Side-chain choices for a minibinder against a sigma-70 region 4 protein

A helical surface that mixes hydrophobic side chains with charged ones poses an awkward problem: a binder has to cover the greasy parts without stranding the charges away from water. This site offered leucine, valine, proline and aromatic rings among lysines, arginines and glutamates. It belonged to an RNA polymerase sigma-70 region 4 domain-containing protein from Erysipelotrichales.

Target sequence: MATLAERKEYLENELRSYRYIVDQCYRWEQVIVNAEIAIYGVSSPHAKDVIYENAGDPYECKYNSLYEDIKKAKVQLLIWQPRRQWIEERLGTLNQEEYQAIKYYYVLKQSQDWIADVLQIGRRTVQRRIDKAIEKMLNF

Starting minibinder, 69 residues: SSALLAAQNLFRALAAMGGDLELLADWLREVLRRIGLSEDEVEESAAEIKATAARHQEIFGPDDSSSLF

Predicted starting complex, target first:
């Protein structure tokens, strides 16, 4: 097991990456949704007739790349979703004030002075909330 | 249940396997086959995902709950 400092650094880096990780999950989820719409849910007044009349070889060839897109996206979600879940489980241990401080500081990358001004609290209170939140998440 | 649900719990699955990365890799191969990958793609993807899980285990140990009950 790594030291406390090493575990803290890992957690902080994941928090700083959280927006990117969520965006990757969204990107690959949208690939699946859009591909499935193109395969199954093309919804013009004439799309059902065309799909019905062309259910044979043209549909199979036409949709092969879309099926490969879905497969690729599912594999990508196996990479990104565990990282997202790991972070979100830990964020779930925080109360509202701690969550806000973590979000502003790590996810939105605001200075502690900015956070203090926005939340109308002292700079030391911001630091204390962040420190406590990190401790709670490390002890998940 | 679905491969996406299983992926959401990768680190918990590894902990339930006692940190056994080879058991995790076997499970990943089955999940990837159900997605429809070729055997070459299965081996490549399982190795990549296993490496990610191994790095996490190196830092936090086999039990992601760290010393808690």

All structures and binding outcomes here came from computed models of the complex, not from measurements.

At the start, the binder's second helix laid L10 and F11 against target P82, while its R12 paired with target E89. The third helix and the following loop covered target K71, K74, V75 and L78, and the end of the fourth helix met target A2, R7, Y10 and W86. Each step was made on the running best, initially this design, and compared with it.

Step 1 combined E to Q at position 48 with I to S at position 59, and was predicted to diminish binding. In the fourth helix, E48 had only grazed target I79, whereas I59 had packed against target A2, R7 and Y10 and shared a backbone hydrogen bond with A2. The variant could not be placed reliably. Serine's small polar side chain probably gave up useful packing, though the two substitutions were not separated.

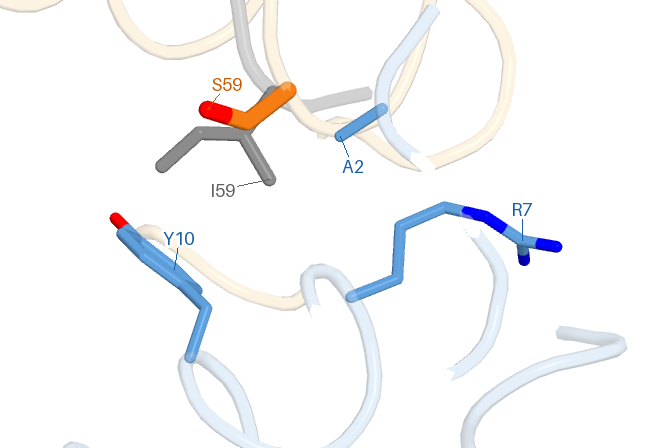
I to S at position 59, overlaid on the earlier pose, with the old side chain gray, the new one orange and target A2, R7 and Y10 blue. Each close-up shows one of several predicted models, with close polar atoms joined by dashes; only those that persist from model to model count as bonds in the text.

In step 2, F to I at position 11 and F to G at position 60 together diminished predicted binding. Both rings had touched target W86, with F11 also reaching target P82 and F60 reaching target R7 and Y10. No dependable pose emerged, plausibly because isoleucine offered less surface and glycine no side chain at all.

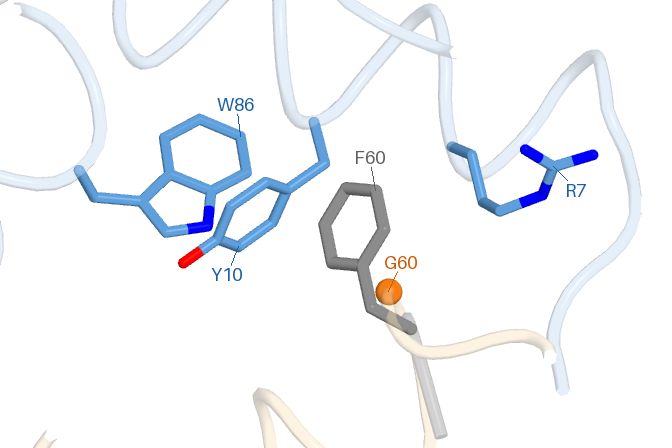
F to G at position 60, overlaid on the earlier pose beside target R7, Y10 and W86.

Step 3, A to V at position 7 with L to Y at position 68, left predicted binding about the same. Valine in the first helix rested on target L78 just as alanine had, and neither residue at position 68, in the binder's tail, held a lasting contact. The added bulk found no new partner and was not kept.

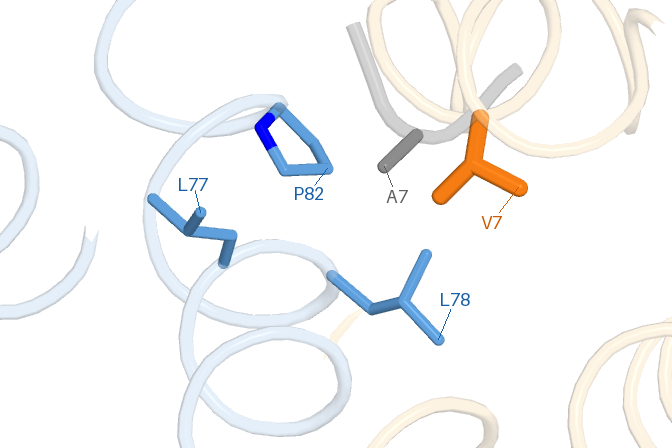
A to V at position 7, with target L77, L78 and P82.

Step 4 made a single substitution, I to W at position 49, which was predicted to diminish binding. Isoleucine had packed from the fourth helix onto target L78, and with tryptophan the pose became uncertain. The indole was probably too large for that space.

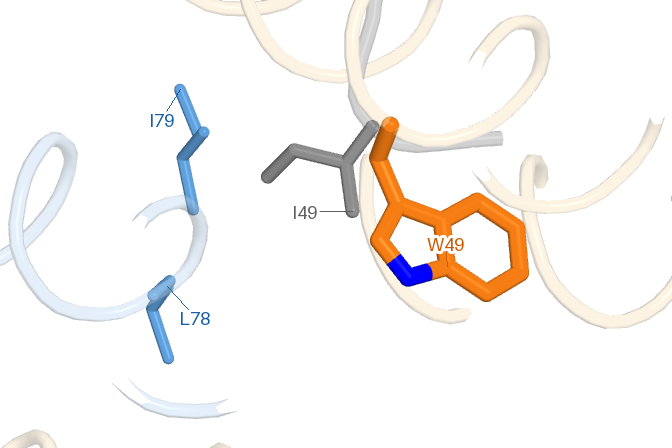
I to W at position 49, near target L78 and I79.

Step 5 paired F to I at position 11 with I to M at position 59, and modelled binding diminished. At stake were the ring's contacts with target P82 and W86 and those of I59 with target A2, R7 and Y10. Both replacements were hydrophobic, yet the complex was poorly defined, suggesting that shape mattered at one or both positions.

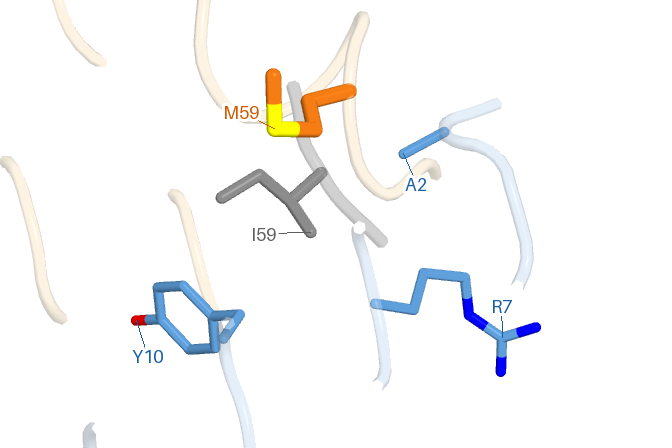
I to M at position 59, with target A2, R7 and Y10.

For step 6, I to Q at position 59 and S to D at position 66 were predicted to diminish binding. S66, in the tail, had merely brushed target F140, so the loss of isoleucine's packing around target Y10 seemed the likelier cause, although there was no trustworthy pose to inspect. Serine, methionine and glutamine at position 59 had each appeared in a poorer variant, but always with a second substitution.

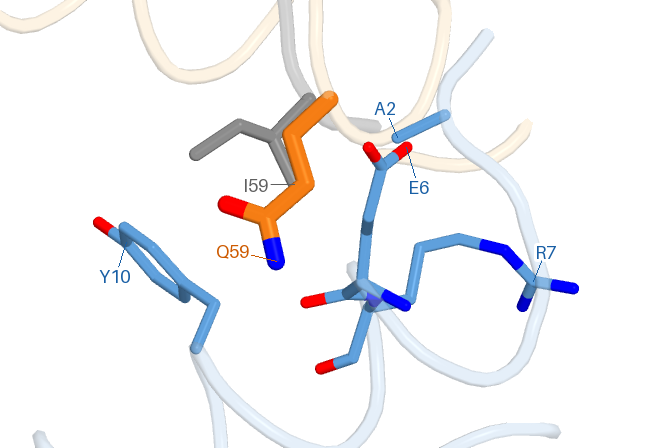
I to Q at position 59, overlaid on the earlier pose beside target A2, E6, R7 and Y10.

Step 7, L to I at position 32, made no appreciable difference to predicted binding. Leucine in the third helix had sat against target L78, while its isomer only skimmed target V75 and L78, and binder Q8 lost contact with target Q81. The looser fit was apparently tolerated, but the running best stayed as it was.

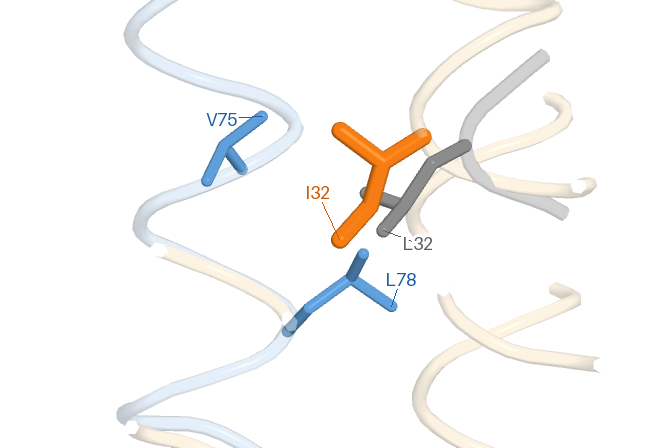
L to I at position 32, near target V75 and L78.

Step 8 brought L to I at position 10 and F to R at position 60, a pair expected to diminish binding. L10 had covered target P82, and F60 had lain against target R7, Y10 and W86. The variant's placement was unreliable, but arginine would have put a positive charge near target R7, a plausible penalty.

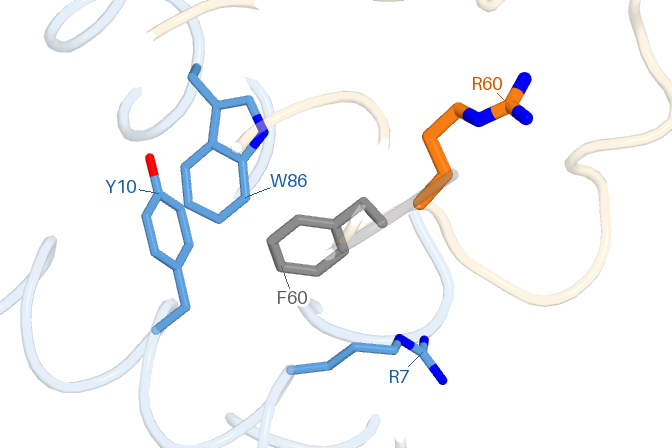
F to R at position 60, with target R7, Y10 and W86.

In step 9, L to F at position 32 and L to Y at position 37 diminished computed binding. The first leucine had contacted target L78, and the second, in a loop, target K71 and V75. Two aromatic rings may have crowded this stretch of the target helix, though the model was too uncertain to show it.

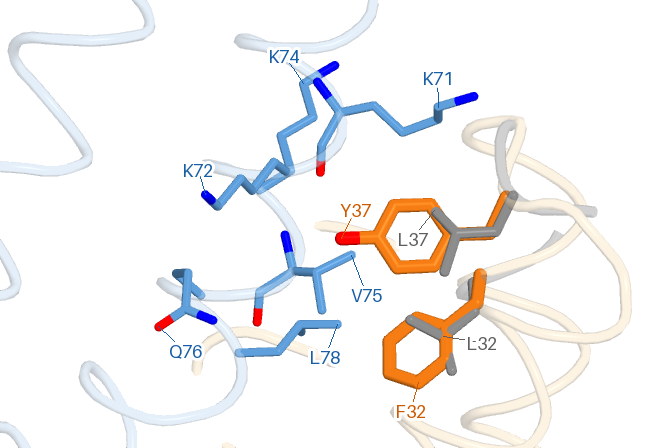
L to Y at position 37 and L to F at position 32, overlaid on the earlier pose near target K71, V75 and L78.

Step 10, L to P at position 10, was predicted to boost binding greatly. Proline kept leucine's contact with target P82, but the pose shifted. Binder N9 now packed against target P82 and hydrogen-bonded to target Q85, and binder I49 reached target I79, while binder A7 and Q8 gave up their packing on target L78 and Q81. Proline restricts the backbone and often suits the beginning of a helix, so it may have set the second helix and the preceding loop in a better-fitting arrangement. This variant became the running best.

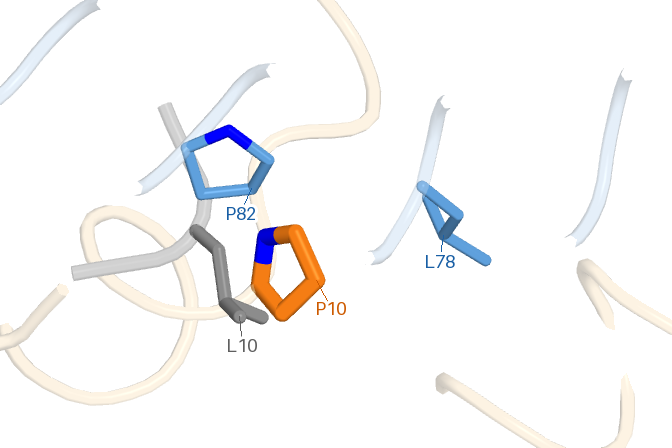
L to P at position 10, with target L78 and P82.

Step 11 introduced K to L at position 50 and T to Y at position 52, with predicted binding essentially unchanged. Neither fourth-helix position had engaged the target steadily, and position 50 still did not. Tyrosine packed against target R83 and hydrogen-bonded to it, and the contacts did not explain why this brought no gain. Neither substitution was retained.

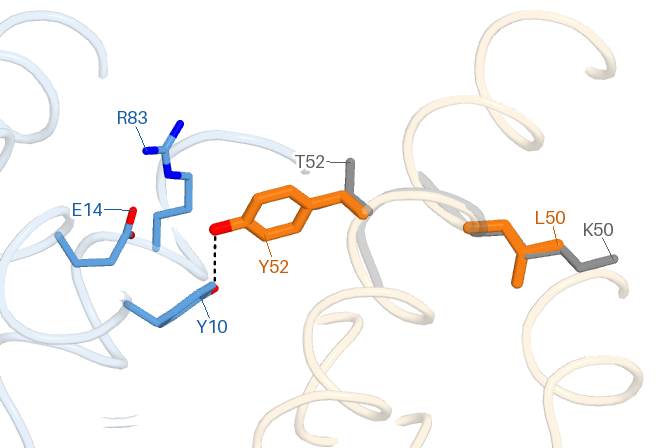
T to Y at position 52 and K to L at position 50, with target Y10, E14 and R83.

In step 12, Q to L at position 8 was about neutral for modelled binding. This loop residue only grazed target L78 either way. The backbone of binder A6 gained a hydrogen bond to target Q81, and binder E48 settled onto target I79, but the running best was not displaced.

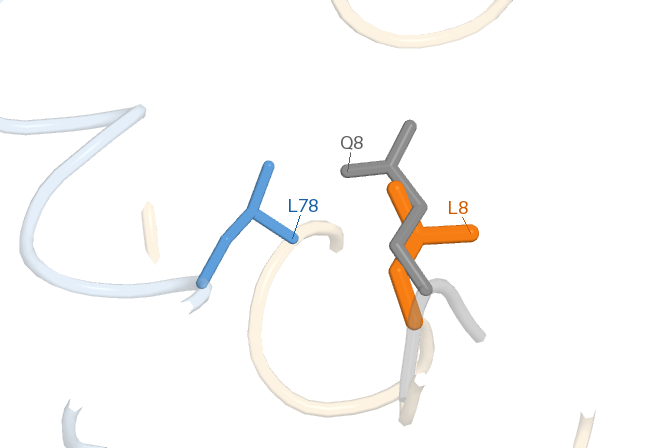
Q to L at position 8, beside target L78.

Step 13, P to L at position 10 with S to D at position 67, was predicted to diminish binding sharply. Proline had rested on target P82, whereas S67 in the tail had no regular partner, and the variant lacked a credible pose. Since step 10 had isolated the opposite substitution at position 10, losing proline probably explained most of the decline.

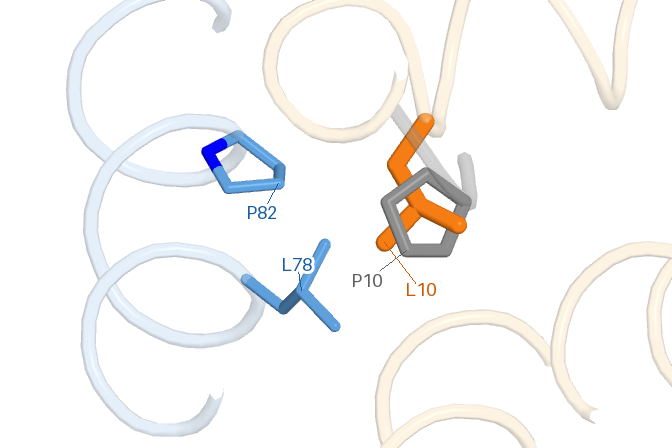
P to L at position 10, with target L78 and P82.

Step 14 combined Q to R at position 8 with F to W at position 11 and boosted predicted binding. In the shifted pose, phenylalanine had packed only against target P82; tryptophan spanned target P82, R83 and W86. Arginine, like glutamine, hardly reached target L78. Binder L37 also gained packing on target K71, and binder E48 on target I79. The broader ring looked the likelier contributor, although it was not tested alone. Both substitutions entered the running best.

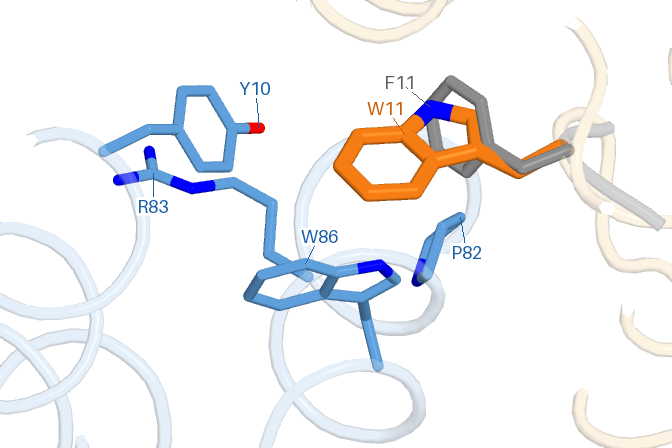
F to W at position 11, among target Y10, P82, R83 and W86.

In step 15, W to F at position 11 and R to K at position 12 were predicted to diminish binding. Phenylalanine held target P82 and R83 but lost target W86, and binder L5, L37 and E48 lost their packing on target K74, K71 and I79, respectively. Lysine preserved the salt bridge to target E89 and added contact with target Q85, so suspicion fell mainly on the smaller ring.

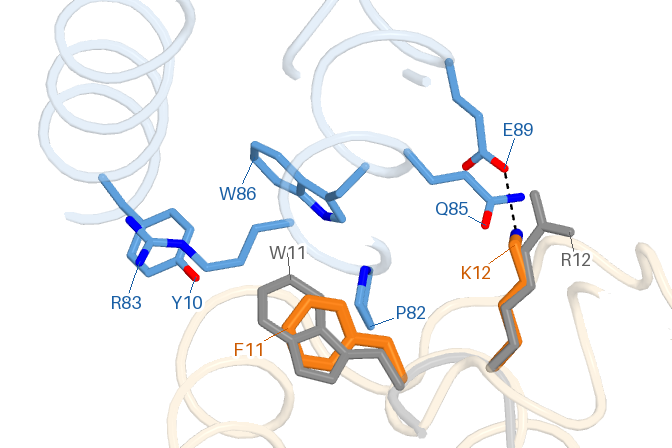
W to F at position 11 and R to K at position 12, with target P82, R83, Q85, W86 and E89.

Step 16 paired R to K at position 12 with F to M at position 60, and was predicted to boost binding. Lysine again bridged to target E89, and methionine met the same target residues as phenylalanine: R7, Y10 and W86. Its flexible nonpolar chain may have fitted them more comfortably, but neither substitution could be credited alone. In the tail, binder S65 gained contact with target F140, while binder D63 approached the like charge of target E89. The pair was carried forward.

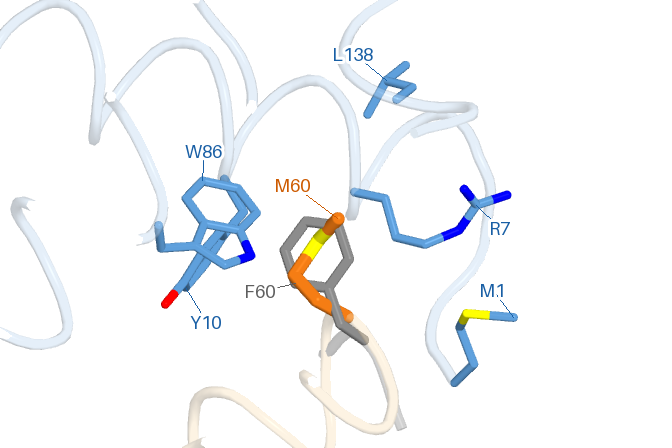
F to M at position 60, with target M1, R7, Y10, W86 and L138.

Step 17, R to E at position 55, left expected binding roughly level. The fourth-helix arginine had just brushed target Y10, and glutamate made no persistent contact. The charge reversal probably lay too far toward the rim to matter, and it was not adopted.

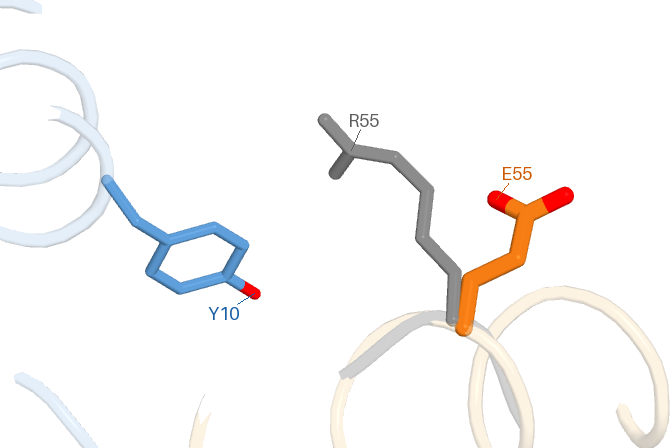
R to E at position 55, near target Y10.

The best design overall came from step 16 and was predicted to bind far better than the start. It carried Q to R at position 8, L to P at position 10, F to W at position 11, R to K at position 12 and F to M at position 60.

Final sequence: SSALLAARNPWKALAAMGGDLELLADWLREVLRRIGLSEDEVEESAAEIKATAARHQEIMGPDDSSSLF

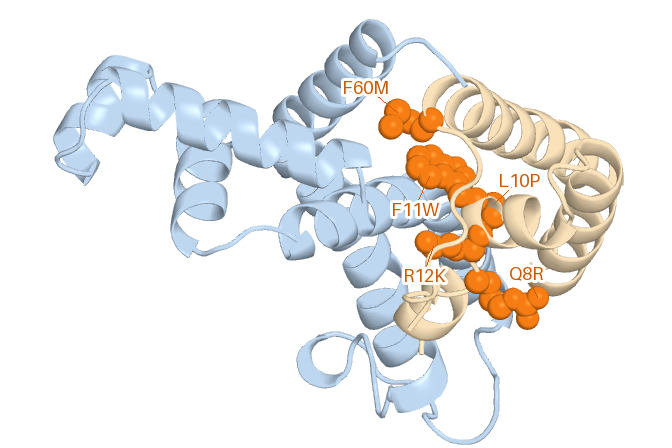
The whole final complex, with the target pale blue, the binder pale orange and side chains that differ from the start as orange spheres.

Taken together, the predictions favored a binder with proline at position 10, against target L78 and P82, the only gain traced to a single substitution. Beside it they favored tryptophan at position 11, spanning target P82, R83 and W86, with a positive side chain retained at position 12 for target E89. At the end of the fourth helix, the preferred design used nonpolar isoleucine at position 59 and methionine at position 60 around target Y10. Aliphatic residues at binder positions 35, 37 and 49 covered the target helix from K71 to I79, while binder N9 hydrogen-bonded to target Q85 and binder H56 to target Y10 and W86.

The models argued against leucine at position 10 and tryptophan at position 49. On the weaker evidence of paired substitutions, they also disfavored smaller side chains at position 11, serine, methionine or glutamine at 59, glycine or arginine at 60, and aromatic rings at 32 and 37 together.